# Reshaping a minibinder for anthranilate 1,2-dioxygenase

Our target was the small subunit of anthranilate 1,2-dioxygenase from Burkholderiaceae.

Target sequence: MLESSELYHRVRPLYDAYADCIDEERYDEWPEFFEDVCFYQITTREAYRASMPIGIIQCNSKGMLIDRINSMRKANIFEPQRYRHLLGALHVESADDGTIHARMGFAVVRILESGDSMLFLSGIWRDEIVETAEGLRFRKKLTVLDSSRVDTLIVVPV

Starting binder: MSEKNKKILDLLLDLYYDVEEYGEKNGAAGRYDVMDRVMLKMHNLAFHASPERMIEALRDFVEQFREENEEIGDILQEYLDKIEEAANQ

Every structure and binding effect here was predicted from modelled interfaces, not measured.

## 1. Binder positions 20 and 32

We began with glutamate 20 to serine and tyrosine 32 to tryptophan, and predicted binding was about as strong as in the parent, our starting design. On the first helix, Ser20 removed a negative charge near the target's Asp67. On the second, Trp32 lost tyrosine's hydrogen bond to the target's Met64 backbone. Perhaps the effects cancelled. We kept neither.

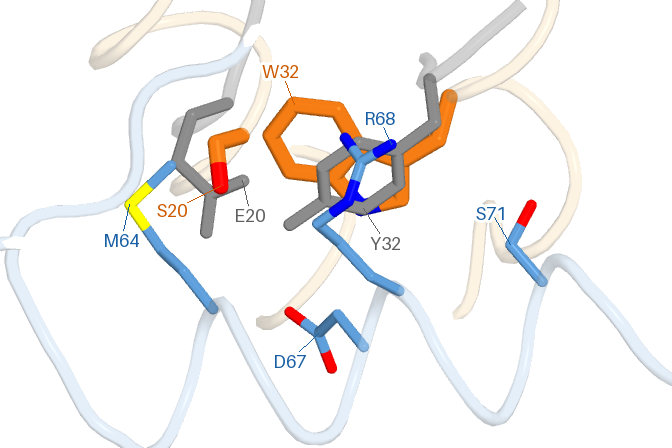
Glutamate 20 to serine and tyrosine 32 to tryptophan (old side chains gray, new orange), with target Met64, Asp67, Arg68 and Ser71 in blue. In every panel, a dashed line is a polar contact in that particular model; only those that persist from model to model count as bonds in the text.

## 2. Binder positions 32 and 33

For tyrosine 32 to tryptophan with aspartate 33 to glutamate, the computed result was rough parity with the parent. Tryptophan again gave up that hydrogen bond, while the longer Glu33 settled against the target's Ile77. The parent stayed.

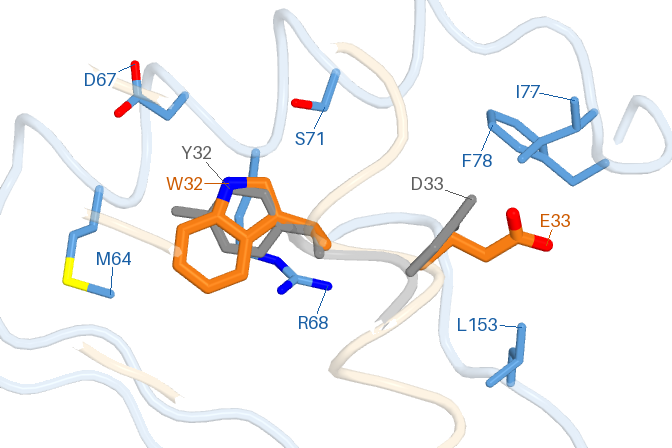
Tyrosine 32 to tryptophan and aspartate 33 to glutamate, near target Met64, Arg68 and Ile77.

## 3. Binder positions 6 and 44

According to the model, lysine 6 to arginine with asparagine 44 to tyrosine increased binding. Lysine had only grazed the target's Ala50; arginine hydrogen-bonded to its backbone and lay against neighbouring Met52. Tyr44, like asparagine, rested on the target's Arg149, offering a broader face. Either could have helped, and both entered the new parent.

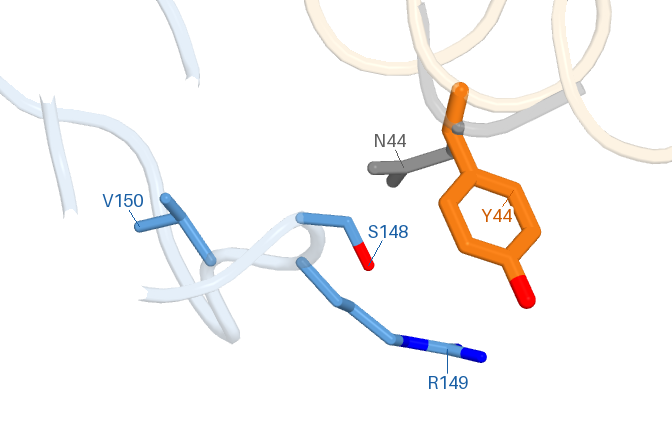
Asparagine 44 to tyrosine, beside target Ser148, Arg149 and Val150.

## 4. Binder positions 17 and 37

With tyrosine 17 to phenylalanine and arginine 37 to glutamate, predicted binding was far weaker than in the parent. The model could not place this mutant reliably. In the parent, Tyr17 hydrogen-bonded to the target's Gln58, which phenylalanine's ring cannot do, and Arg37 leaned on the target's Leu153. We dropped the pair.

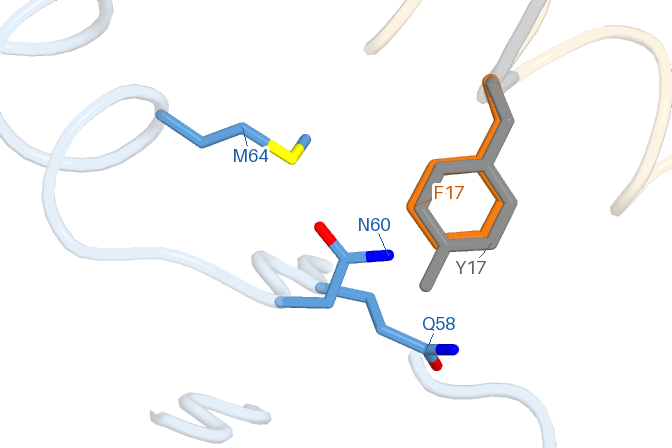
Tyrosine 17 to phenylalanine, laid onto the parent's pose near target Gln58, Asn60 and Met64.

## 5. Binder positions 16 and 36

For tyrosine 16 to glutamine with aspartate 36 to phenylalanine, the prediction was a large loss, with no dependable pose. Look at what was removed: Tyr16 had hydrogen-bonded to the target's Gln58 backbone and Arg68, and Asp36 had formed a salt bridge with that same arginine. Neither mutation survived.

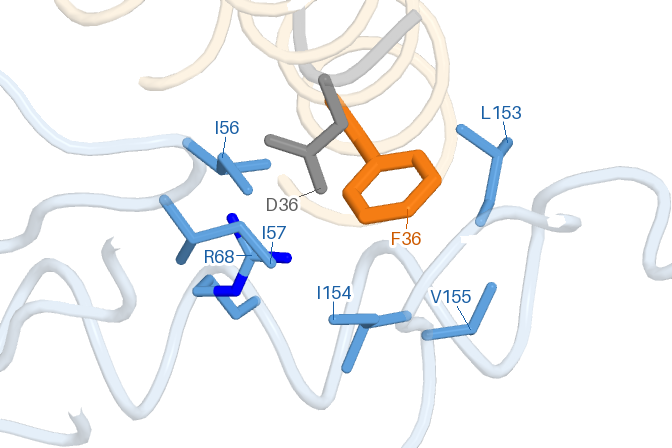
Aspartate 36 to phenylalanine, laid onto the parent's pose near target Ile57 and Arg68.

## 6. Binder positions 17 and 40

In the model, tyrosine 17 to leucine with leucine 40 to methionine decreased binding. Leu17 lost the hydrogen bond to the target's Gln58 and scarcely reached its Asn60. Met40 kept leucine's hydrophobic partners and added the target's Thr152, so I suspect position 17. We left both behind.

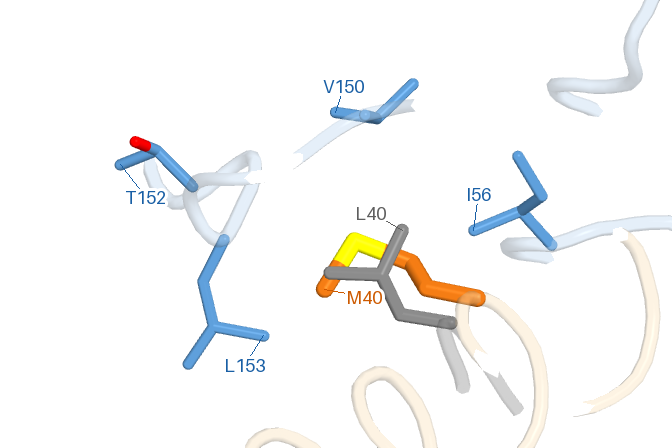
Leucine 40 to methionine, among target Ile56, Val150, Thr152 and Leu153.

## 7. Binder position 10

With aspartate 10 to leucine, predicted binding was stronger than in the parent. Aspartate had hardly brushed the target's Ile54, whereas leucine nestled against Met52 and Pro53 in the same loop. A nonpolar side chain probably suited that greasy surface better than a charge. This mutant became the parent.

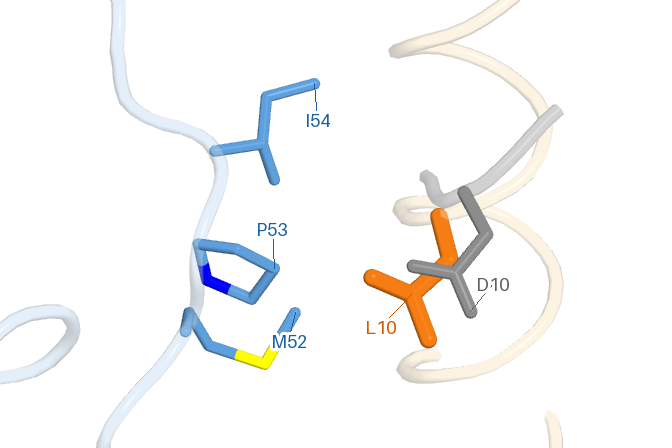
Aspartate 10 to leucine, beside target Met52, Pro53 and Ile54.

## 8. Binder positions 16 and 33

For tyrosine 16 to methionine with aspartate 33 to asparagine, we computed a loss of binding. Met16 still touched the target's Gln58 but had no hydroxyl to bond with its backbone, and Asn33 drew back from the target's Ile77. Both were discarded.

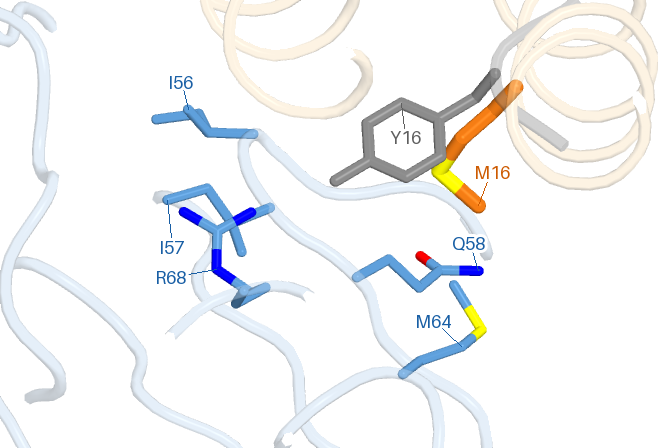
Tyrosine 16 to methionine, near target Ile56, Gln58 and Arg68.

## 9. Binder positions 23 and 47

Glycine 23 to alanine with phenylalanine 47 to glutamine lowered modelled binding. Position 23 stayed clear of the target. Gln47 gained a hydrogen bond to the target's Ala47 backbone and reached its Met52, but the binder's Arg6, Leu9 and Leu10 all lost that methionine. That was plausibly a poor trade, and the parent stood.

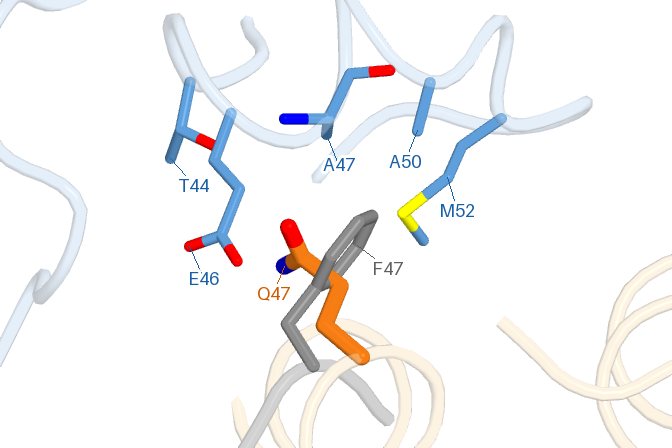
Phenylalanine 47 to glutamine, near target Glu46, Ala47 and Met52.

## 10. Binder positions 37 and 44

With arginine 37 to methionine and tyrosine 44 to histidine, predicted binding was much weaker. The new residues kept their respective target partners, Leu153 and Arg149, yet the binder shifted, and its Met1, Arg6 and Leu9 left the target's Met52. We could not separate the mutations' effects and kept neither.

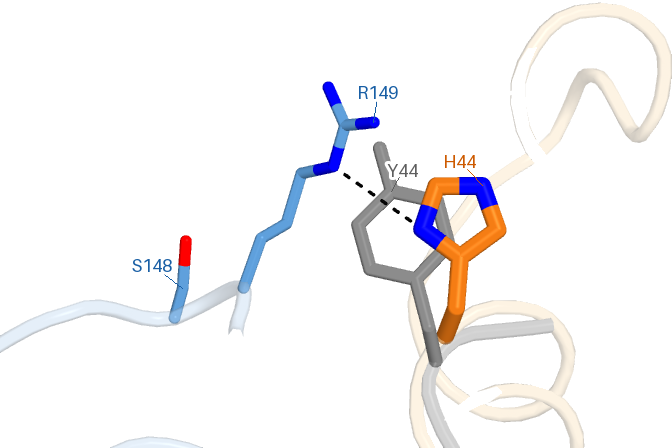
Tyrosine 44 to histidine, beside target Ser148 and Arg149.

## 11. Binder position 37

For arginine 37 to glutamate alone, the computed result was a large loss, without a trustworthy pose. This mutation could therefore have accounted for mutant 4 by itself. Arginine's contact with the target's Leu153 hardly explained so much, though its positive charge may have mattered. Arg37 stayed.

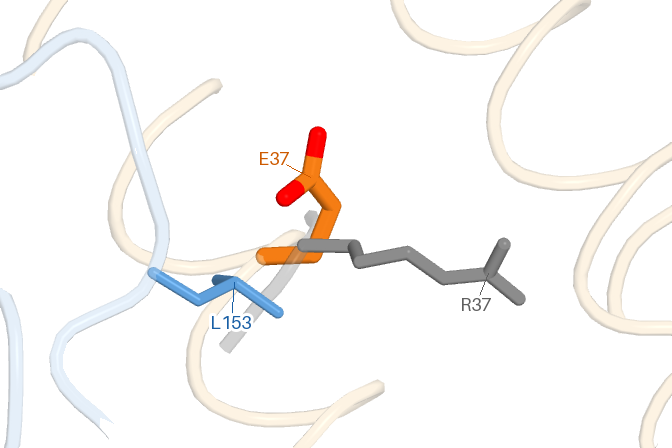
Arginine 37 to glutamate, beside target Leu153.

## 12. Binder position 36

According to the model, aspartate 36 to asparagine sharply decreased binding. Here was a clean comparison: nearly the same shape, without the charge. Asn36 found a hydrogen bond to the target's Ile154 backbone but lost the salt bridge to its Arg68. I infer that the charge pairing was crucial. We retained aspartate.

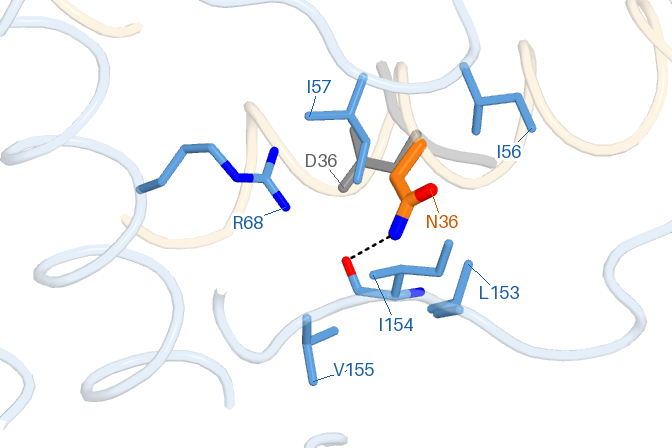
Aspartate 36 to asparagine, near target Ile57, Arg68 and Ile154.

## 13. Binder positions 17 and 40

With tyrosine 17 to leucine and leucine 40 to phenylalanine, predicted binding was weaker. Phe40 held the target's Ile56 and Leu153 and added Val150, but Leu17 let go of the target's Asn60 and Met64. As in mutant 6, leucine seemed unable to reach that patch. The parent remained.

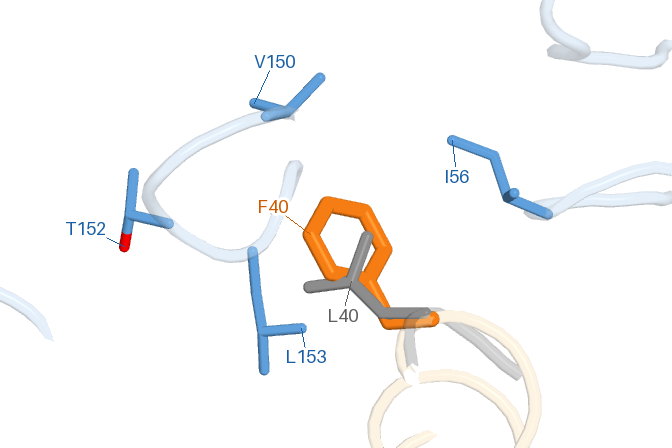
Leucine 40 to phenylalanine, among target Ile56, Val150 and Leu153.

## 14. Binder positions 16 and 43

For tyrosine 16 to glutamine with histidine 43 to tyrosine, the prediction was a steep loss, and the pose was uncertain. Tyr16 and His43 had hydrogen-bonded to the target's backbone at Gln58 and Ile54, respectively. Glutamine may have been too short, or tyrosine too bulky. Neither went forward.

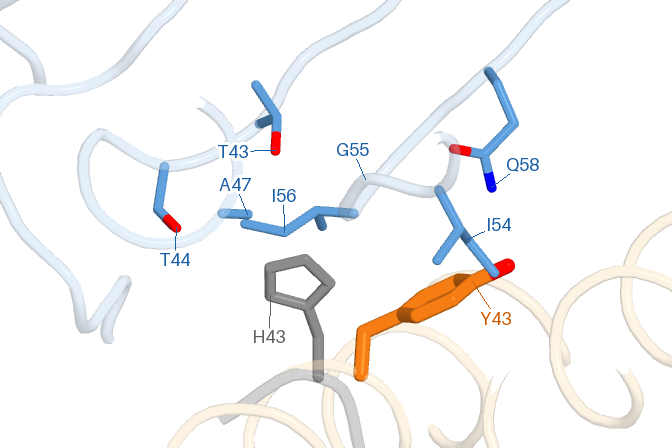
Histidine 43 to tyrosine, laid onto the parent's pose near target Ile54, Gly55 and Ile56.

## 15. Binder position 20

Glutamate 20 to asparagine reduced modelled binding. Asparagine still touched the target's Met64 and removed the like charge beside its Asp67, so the local contacts did not explain the drop. Neutralizing this position was apparently not enough, and we kept the parent.

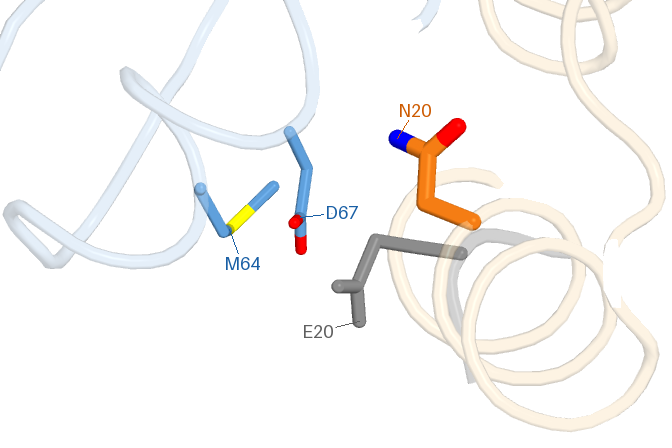
Glutamate 20 to asparagine, beside target Met64 and Asp67.

## 16. Binder positions 17 and 20

With tyrosine 17 to aspartate and glutamate 20 to phenylalanine, predicted binding was stronger. Asp17 gave up tyrosine's contact with the target's Met64 but hydrogen-bonded to its Asn60, which leucine could not do. Phe20 replaced the like charge with a ring spread across the target's helix at Gly63, Met64 and Asp67. The mutations may have complemented each other, and we carried both forward.

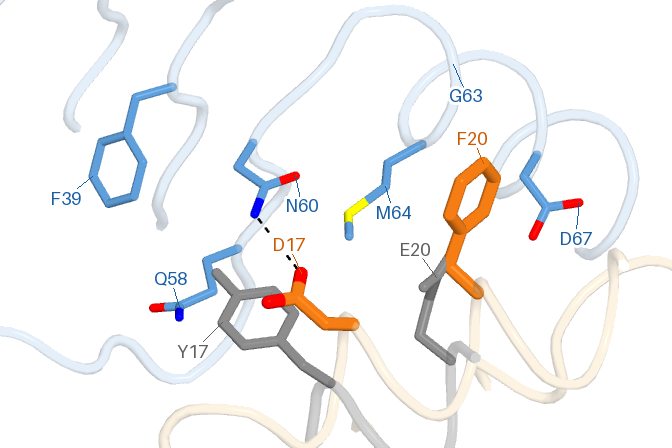
Tyrosine 17 to aspartate and glutamate 20 to phenylalanine, near target Asn60, Gly63, Met64 and Asp67.

## 17. Binder positions 39 and 41

For methionine 39 to phenylalanine with lysine 41 to glutamate, we computed a large loss. Phe39 kept the target's Ile54 and Ile56, and previously unengaged position 41 gained a salt bridge to its Arg149. The binder's Arg6 lost its hydrogen bond, but that scarcely explained the fall. We kept neither mutation.

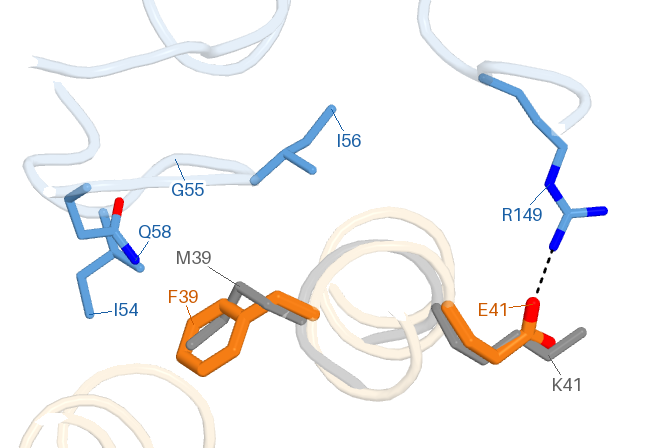
Methionine 39 to phenylalanine and lysine 41 to glutamate, near target Ile54, Ile56 and Arg149.

## What this target wants

Mutant 16 was our best, carrying Arg6, Leu10, Asp17, Phe20 and Tyr44. It had a confidently modelled interface and was predicted to bind far better than the starting design.

Final binder: MSEKNRKILLLLLDLYDDVFEYGEKNGAAGRYDVMDRVMLKMHYLAFHASPERMIEALRDFVEQFREENEEIGDILQEYLDKIEEAANQ

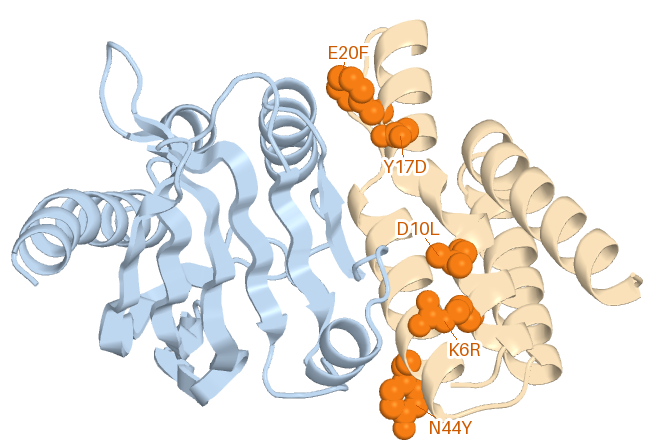
The final complex, with the target pale blue, the binder pale orange and the mutated side chains as orange spheres.

So what should you take away? On the binder's first helix, the predictions favored leucine at 10 against the target's Met52 and Pro53, and a hydrogen-bonding aspartate at 17 paired with an aromatic ring at 20. On the second, they favored a negative charge at 36, facing the target's Arg68, and arginine at 37.

With less certainty, since these were only changed in pairs, they favored the binder's Arg6, Tyr16 and His43 for bonding to the target's backbone, Met39 and Leu40 for covering its Ile56, and aromatic rings at 44 and 47.

They argued against neutralizing the binder's Asp36, reversing the charge at 37, putting leucine at 17 or loosening the hold on the target's Met52. And a new hydrogen bond or salt bridge did not by itself guarantee better predicted binding.